# A nanobody against the helical face of an Agathobacter rectalis DUF3848 protein

The binder covers a mostly helical surface of the DUF3848 domain-containing protein from Agathobacter rectalis. One helix presents basic side chains, then glutamates, then isoleucines, and a short loop leads to a second helix with a tyrosine and a methionine among charged neighbours. All structures and outcomes here are computed from models of the interface rather than measured.

Target sequence: MDENVIEIKKQVRKVIELLEQRIILEPNRPILKTLYDRYMKAEEIISSNEDISKIMISGGCRAYLDAFSDYMNPLLGEMDKAEKMLSNLKK

Starting nanobody (VHH): QVQLQESGGGLVQAGGSLRLSCKASGIISNFIRATWYRQAPGKERELVALIRDDDQSATVDSVKGRFTISRDNVQNTVYLEMNNLKPEDTAVYYCNAFLEGVDRRYWGQGTQVTVSS

Structure prediction before any mutation:
């Protein structure tokens, strides 16, 4: 198993867990549902050994900040890590 | 290996009720987190409900007050109780879960729910 793929899979799962916690607290925020759906699809793509170029999590941090002002939120930091890991895998 | 199997779908008239079940088999493990998704013809798969390892749960606005997610770790089963069903609830419903001790995400094969007017 490619270690870089293992690492991004772990990171994607961490983001999913934080999104679940946020959705419970704010179930009526469409952006959280959108981000959750994107990350769930990303994990599916990685676990199925599909083409990583199909993963669509890039831009999630920007989308979050368009809707929220809590720029110190751990969810944002973990999403940023996942987006950077994906960018590095695509190179 | 671990398998998830949905059941309880079917044809029901508007205003009716169904209870979907998602049963885990194989490795004996408790559900850590579980999610119900649905996919209607021509639409993308969408989140319906989730339940966490501490039993906190949430449902999306479109089903709020009508659907309830729960689990029974003795039976290794997660449920989606659906009340006051509407034609727009027609979809294939999928269970997705993380299981304790396995650290893996599993999908079921889906169960069809059809709500007639």
């Amino acid at each position: 198993m490619d270690e870089n793929v293992i690492e991004i899979k772990k990171q994607v799962r961490k983001v999913i867990e934080l999104l679940e916690q946020r959705i419970i607290l704010e179930p009526n925020r469409p952006i959280l549902k959108t981000l959750y759906d994107r990350y769930m699809k990303a994990e599916e793509i990685i676990s199925s050994n599909e083409d990583i170029s199909k993963i669509m999590i890039s831009g999630g941090c920007r989308a979050y900040l368009d809707a929220f002002s809590d720029y110190m939120n751990p969810l944002l930091g973990e999403m940023d890590k996942a987006e950077k890991m994906l960018s590095n895998l695509k190179k | 290996q671990v398998q998830l199997q949905e059941s309880g779908g079917g044809l029901v008239q508007a205003g009716g009720s169904l209870r979907l079940s998602c049963k885990a088999s194989g490795i004996i493990s408790n559900f850590i987190r579980a999610t119900w998704y649905r996919q209607a013809p021509g639409k993308e798969r969408e989140l319906v409900a989730l339940i966490r390892d501490d039993d906190q749960s949430a449902t999306v606005d479109s089903v709020k007050g009508r659907f309830t997610i729960s689990r029974d770790n003795v039976q290794n089963t997660v449920y989606l109780e659906m009340n006051n069903l509407k034609p727009e609830d027609t979809a294939v419903y999928y269970c997705n879960a993380f299981l304790e001790g396995v650290d893996r995400r599993y999908w079921g094969q889906g169960t069809q729910v059809t709500v007639s007017s």

Numbering runs sequentially along each chain and follows no antibody scheme. Each round edits the best design so far, called the reference, and is compared with it.

## The CDRs along the target's first helix

Round 1. Once R to S at position 33 and R to T at position 52 are made, the predicted interaction with the target is severely undermined. In the starting design, R33 in CDR1 forms salt bridges with target E17 and E20, while R52 in CDR2 lies against target Q21 and I24. The variant cannot be placed reliably. Serine is probably too short to reach the glutamates, though either edit could contribute, and both are dropped.

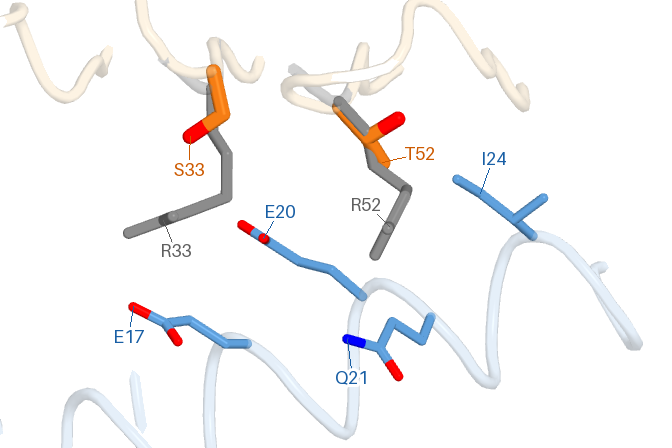
R to S at position 33 and R to T at position 52, overlaid on the earlier pose, with old side chains in gray, new ones in orange and target E17, E20, Q21 and I24 in blue. Throughout, dashed lines are the polar contacts of just the one model drawn; the text follows the consensus of the predictions, so the two can differ.

Round 2. Let's talk about R to T at position 52 with V to E at position 102. The pair leaves predicted binding about the same. T52 gives up the arginine's contacts with target Q21 and I24, and position 102 in CDR3 has no lasting contact before or after. The long side chain at 52 therefore looks dispensable. The starting design remains the reference.

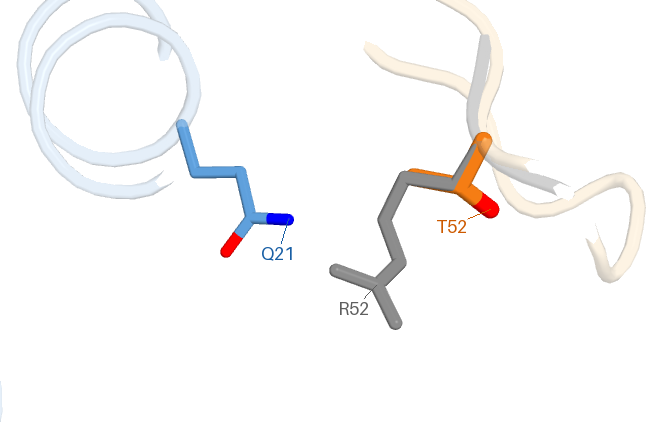
R to T at position 52 near target Q21, with the old binder overlaid on the new pose.

Round 3. R to T at position 52 with F to R at position 98 likely favors complex formation, by a large computed margin. In CDR3, F98 rests against target R13, whereas R98 forms a salt bridge with target E17. T52 touches target I24. Binder Y37 gains a hydrogen bond to target D37, while binder R105 loses its salt bridge to target E43. Since T52 also appears in the neutral second round, the new charge pair at 98 is the likelier cause. Both edits enter the reference.

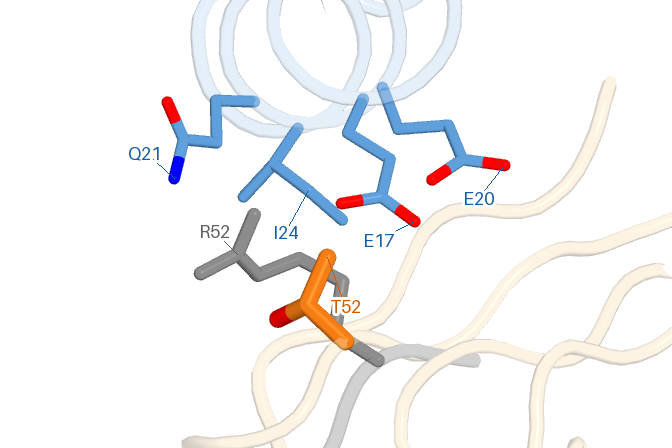
R to T at position 52, with target E17, E20, Q21 and I24.

Round 4. If Q to Y at position 56 and R to N at position 98 are introduced, binding is predicted to weaken sharply. Q56 in CDR2 normally leans on target I24, and the variant has no dependable pose. Asparagine is short and neutral, so it cannot reproduce the salt bridge to target E17, although the bulky tyrosine may share the blame. Neither edit is kept.

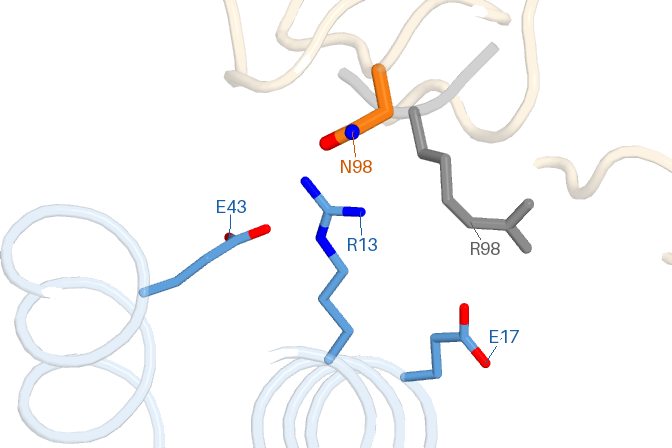
R to N at position 98, with target R13, E17 and E43.

Round 5. Once L to V at position 50 and R to Y at position 104 are made, the modelled interaction is far weaker. In the reference, L50 spans target E20, I23 and I24, while R104 has no regular partner. No convincing complex emerges for the variant, which is set aside. Valine may fall short of the hydrophobic patch, but its effect cannot be separated from the tyrosine's.

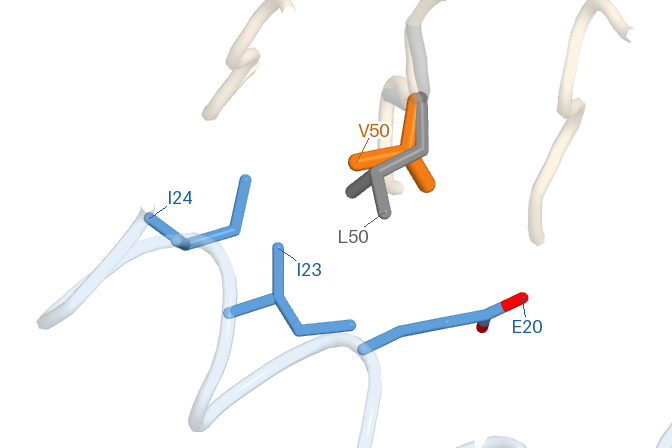
L to V at position 50, overlaid on the earlier pose beside target E20, I23 and I24.

## In and around CDR1 and CDR2

Round 6. Consider T to K at position 35 with T to R at position 59. Together they hurt predicted binding badly. Binder T35 hydrogen-bonds to target Y36, whereas K35 pairs with target E20. Position 59 only grazes the target in either form. The binder shifts, losing the bond from its Y37 to target D37 and the salt bridge from its R45 to target E44. A new charge pair apparently does not make up for the altered fit, and the reference stands.

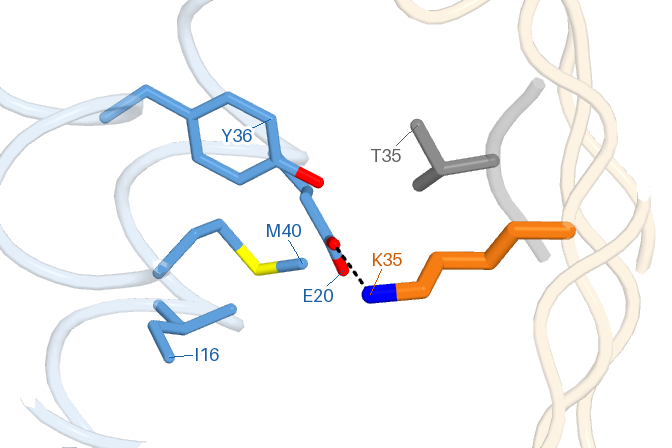
T to K at position 35, with target I16, E20, Y36 and M40.

Round 7. I to N at position 28 with I to V at position 32 is predicted to favor complex formation. Neither CDR1 position holds a stable contact with the target before or after, so the contacts do not explain the gain. An effect on the shape of the loop is possible. Both edits are carried forward.

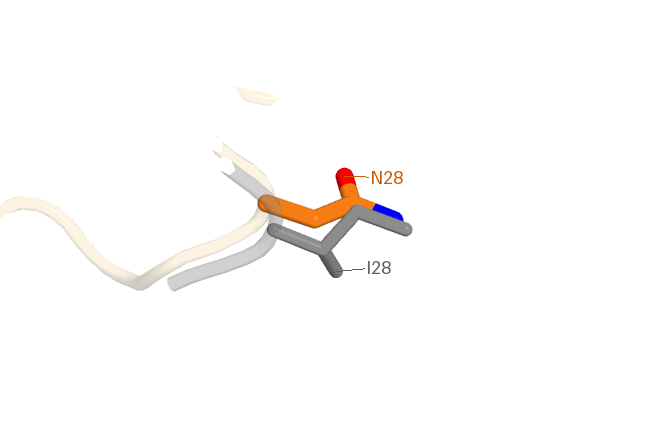
I to N at position 28 of the binder, with no target residue near enough to draw.

Round 8. If R to Y at position 33 and T to I at position 35 are introduced, binding is expected to weaken. Y33 still lies against target E17 and E20, with a hydrogen bond to E20 in place of the salt bridge. I35 also touches target E20, but lacks the hydroxyl that threonine offers to target Y36. The binder moves, and its framework loses links to target D37 and E44. The edits are discarded.

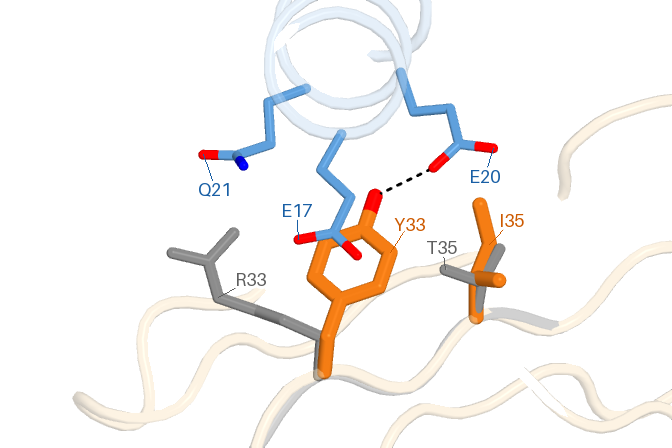
R to Y at position 33 and T to I at position 35 near target E17, E20 and Q21, with the old binder overlaid on the new pose.

Round 9. Once R to Y at position 33 and D to E at position 53 are made, the predicted interaction is roughly preserved. Y33 keeps the arginine's hydrogen bond to the backbone of target E17 and also bonds to E20, although the pose shifts. Position 53 has no steady partner either way. A large hydrogen-bond donor can evidently stand in for the charge at 33, which casts suspicion on I35 in the previous round. The reference is unchanged.

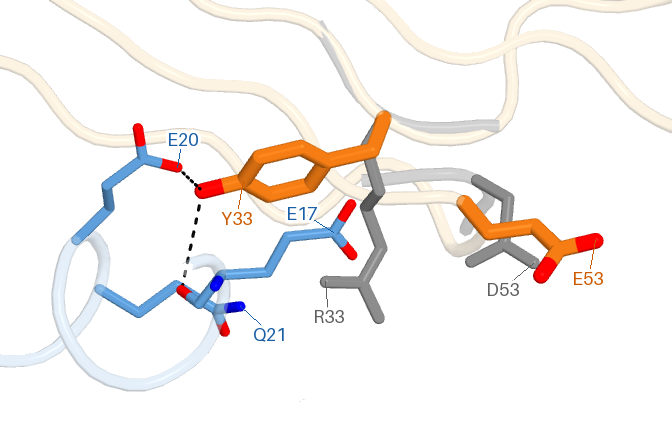
R to Y at position 33 and D to E at position 53 near target E17, E20 and Q21, with the old binder overlaid on the new pose.

Round 10. Let's talk about Q to E at position 56 and S to P at position 57. They greatly hurt modelled binding. Q56 rests on target I24 and S57 brushes it, but neither replacement stays in contact. The pose changes, and binder T35 loses its bond to target Y36. Proline may distort CDR2, and an added negative charge may suit this glutamate-bearing helix poorly. Neither edit is retained.

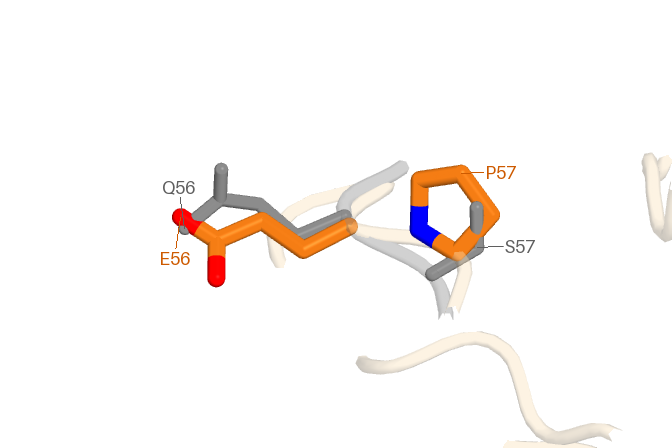
Q to E at position 56 and S to P at position 57, with the old binder overlaid on the new pose and no target residue near enough to draw.

## From the target's basic patch to its isoleucines

Round 11. T to N at position 52 with R to W at position 104 likely favors complex formation, according to the models. N52 keeps the contact with target I24 and adds a hydrogen bond to Q21. R104 only skims the surface, including target K9 and R13, whereas W104 settles against target K9 and K10. An indole can lie along the hydrocarbon part of a lysine without the repulsion an arginine would meet. Either edit may supply the gain, and both join the reference.

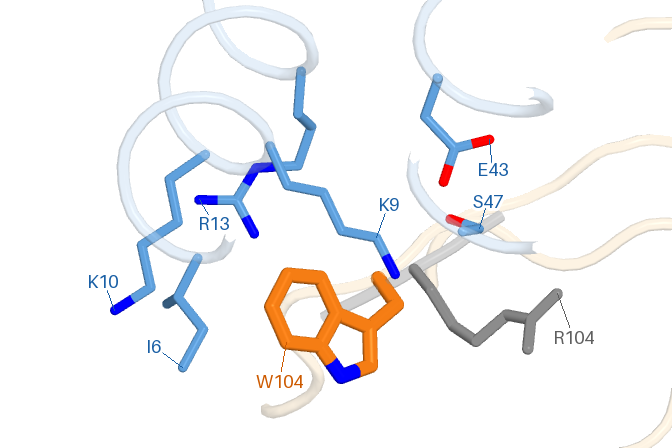
R to W at position 104, with target I6, K9, K10, R13, E43 and S47.

Round 12. If R to K at position 33 and N to M at position 52 are introduced, predicted binding falls steeply. Binder R33 engages both the backbone of target E17 and the carboxylate of E20, while N52 bonds to target Q21. The variant's placement is too uncertain to read. Lysine keeps the charge without arginine's broad hydrogen-bonding group, and methionine lacks the amide, so both could matter. The reference holds.

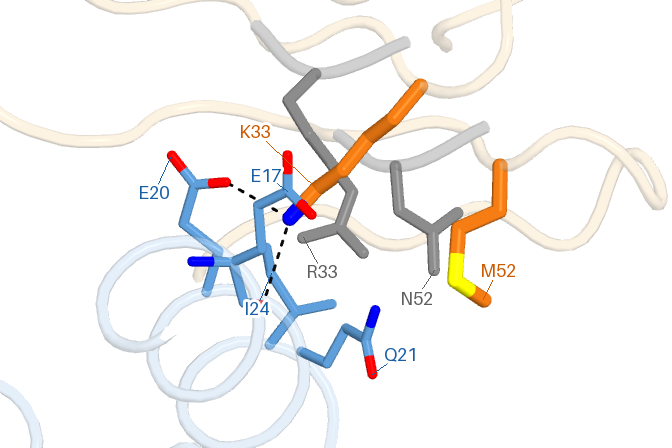
R to K at position 33 and N to M at position 52, with target E17, E20, Q21 and I24.

Round 13. Once D to G at position 103 and R to I at position 105 are made, the computed interaction is heavily undermined. In the reference, these CDR3 residues match the charges along the helix: D103 pairs with target K10 and R13, and R105 with target E17 and E20. Neither replacement can form a salt bridge, and glycine may also loosen the loop. The variant finds no trustworthy pose and is dropped.

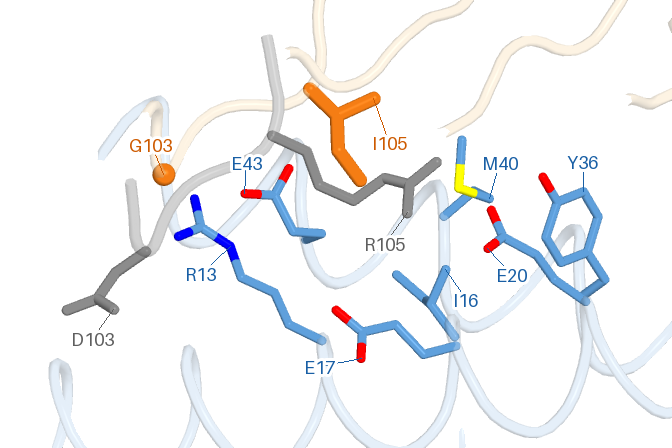
D to G at position 103 and R to I at position 105, with target residues including R13, I16, E17 and E20.

Round 14. Consider V to F at position 102 with D to I at position 103. They make little difference to predicted binding. F102, like the valine, only brushes target R13. I103 gives up the aspartate's salt bridges but nestles against target K10. Those bridges thus seem replaceable, suggesting that the previous loss stems from removing R105 or from the glycine itself. The edits are not adopted.

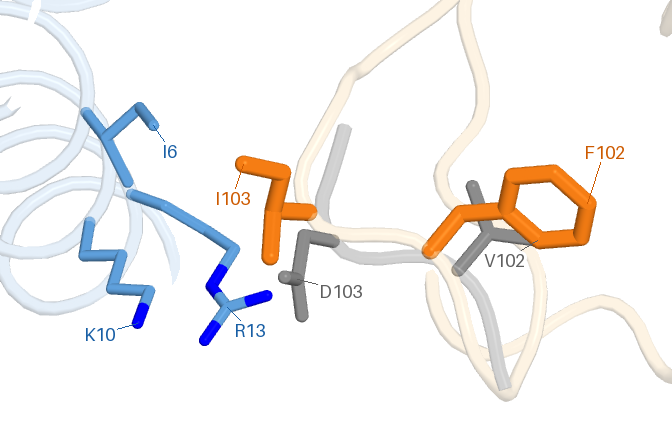
V to F at position 102 and D to I at position 103, with target I6, K10 and R13.

## The target's glutamates and the neighbouring hydrophobic patch

Round 15. A to G at position 58 with R to N at position 98 is predicted to strongly disfavor complex formation. The methyl group of binder A58 sits against target I23 and I24, and R98 pairs with target E17 despite lying close to the like-charged R13. The edits remove both features, and no reliable complex results. This echoes round 4, though N98 again has a companion edit. The reference stays.

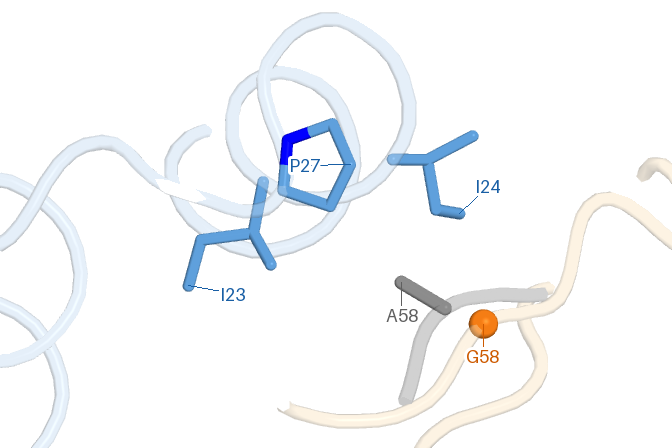
A to G at position 58, overlaid on the earlier pose beside target I23, I24 and P27.

Round 16. If R to I at position 33 and R to D at position 98 are introduced, binding is expected to weaken greatly. I33 touches target E20 but makes none of the arginine's polar bonds. D98 reverses the electrostatics at its site, pairing with target R13 while facing the like charge of E17. Binder T35 also loses its hydrogen bonds. Satisfying target R13 seems a poor trade for bonds to the glutamates, and both edits are rejected.

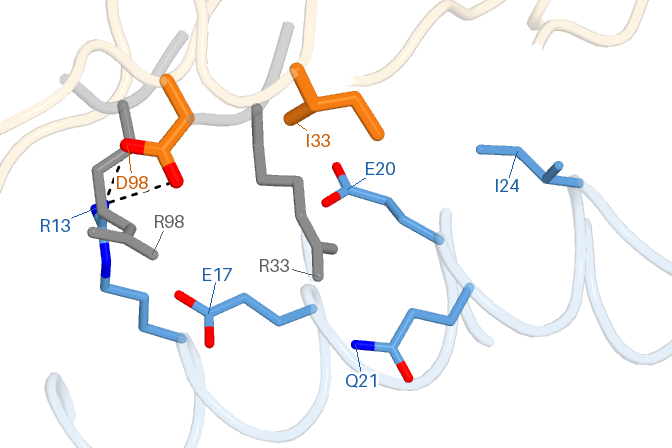
R to I at position 33 and R to D at position 98, with target R13, E17, E20, Q21 and I24.

Round 17. Once N to L at position 52 and Q to F at position 56 are made, the predicted interaction is weakened. L52 cannot keep the hydrogen bond to target Q21 and merely grazes it, and F56 finds no stable contact. Both positions lose their hold on target I24 as the pose shifts. Greater hydrophobicity does not bring better packing here, and the edits are left out.

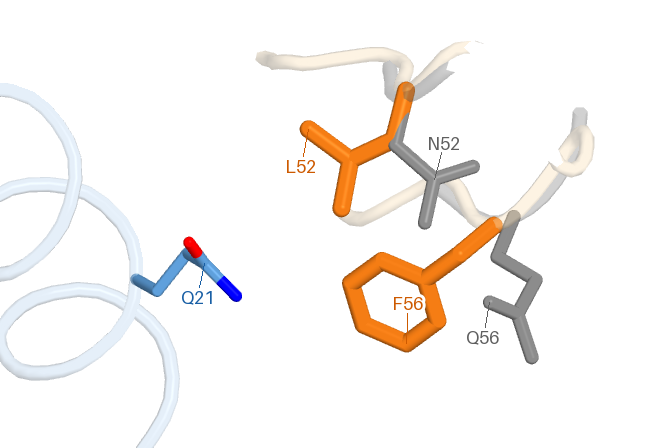
N to L at position 52 and Q to F at position 56 near target Q21, with the old binder overlaid on the new pose.

Round 18. Let's talk about R to K at position 98 and R to Y at position 105. They hurt computed binding severely. Both arginines form salt bridges with target E17, and R105 also reaches E20. In the shifted complex, K98 has no lasting contact, while Y105 lies against target R13 and hydrogen-bonds to E17. That neutral bond is probably a weak substitute for the lost charge pairs. Neither edit is kept.

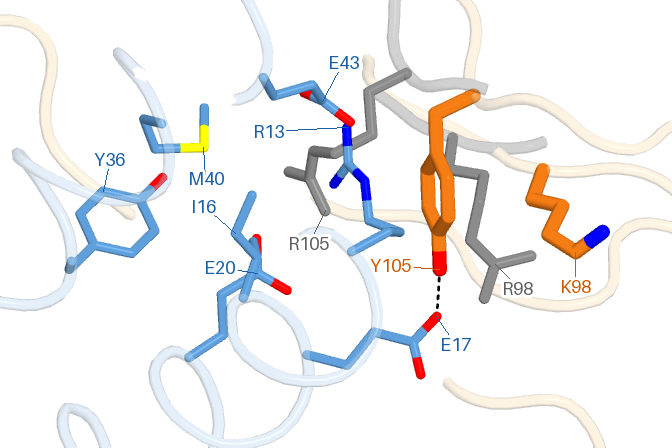
R to K at position 98 and R to Y at position 105, with target residues including R13, I16, E17 and E20.

## The whole interface

The best design is the reference set in round 11, which is predicted to bind far better than the start and has a confidently modelled interface. It carries I to N at position 28, I to V at position 32, R to N at position 52, F to R at position 98 and R to W at position 104.

Final sequence: QVQLQESGGGLVQAGGSLRLSCKASGINSNFVRATWYRQAPGKERELVALINDDDQSATVDSVKGRFTISRDNVQNTVYLEMNNLKPEDTAVYYCNARLEGVDWRYWGQGTQVTVSS

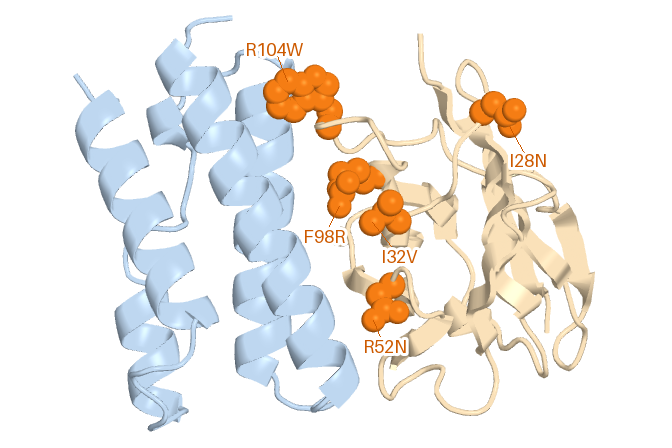
The final complex, with the target in pale blue, the binder in pale orange and side chains that differ from the start as orange spheres.

The predictions favor a binder that surrounds target E17 and E20 with arginines at positions 33, 98 and 105. Tyrosine appears tolerable at 33, but variants with lysine at 33 or 98, each alongside another edit, fare much worse, so charge alone may not suffice.

Over target I23 and I24, they favor leucine at 50, alanine at 58 and glutamine at 56, with a small amide at 52 to bond to target Q21. At the basic end, tryptophan at 104 fits against target K9 and K10, while 103 accepts aspartate or isoleucine and 102 is permissive. Threonine at 35 and the binder's framework residues Y37, R45 and L47 hold the second helix. Binder N28 and V32 are favored as a pair despite making no steady contact.

Because the edits come in pairs, individual blame remains an inference. The predictions nonetheless argue against short or acidic replacements for the central arginines, losing the hydroxyl at 35, trimming 50 or 58, and placing proline or additional large hydrophobic side chains in CDR2.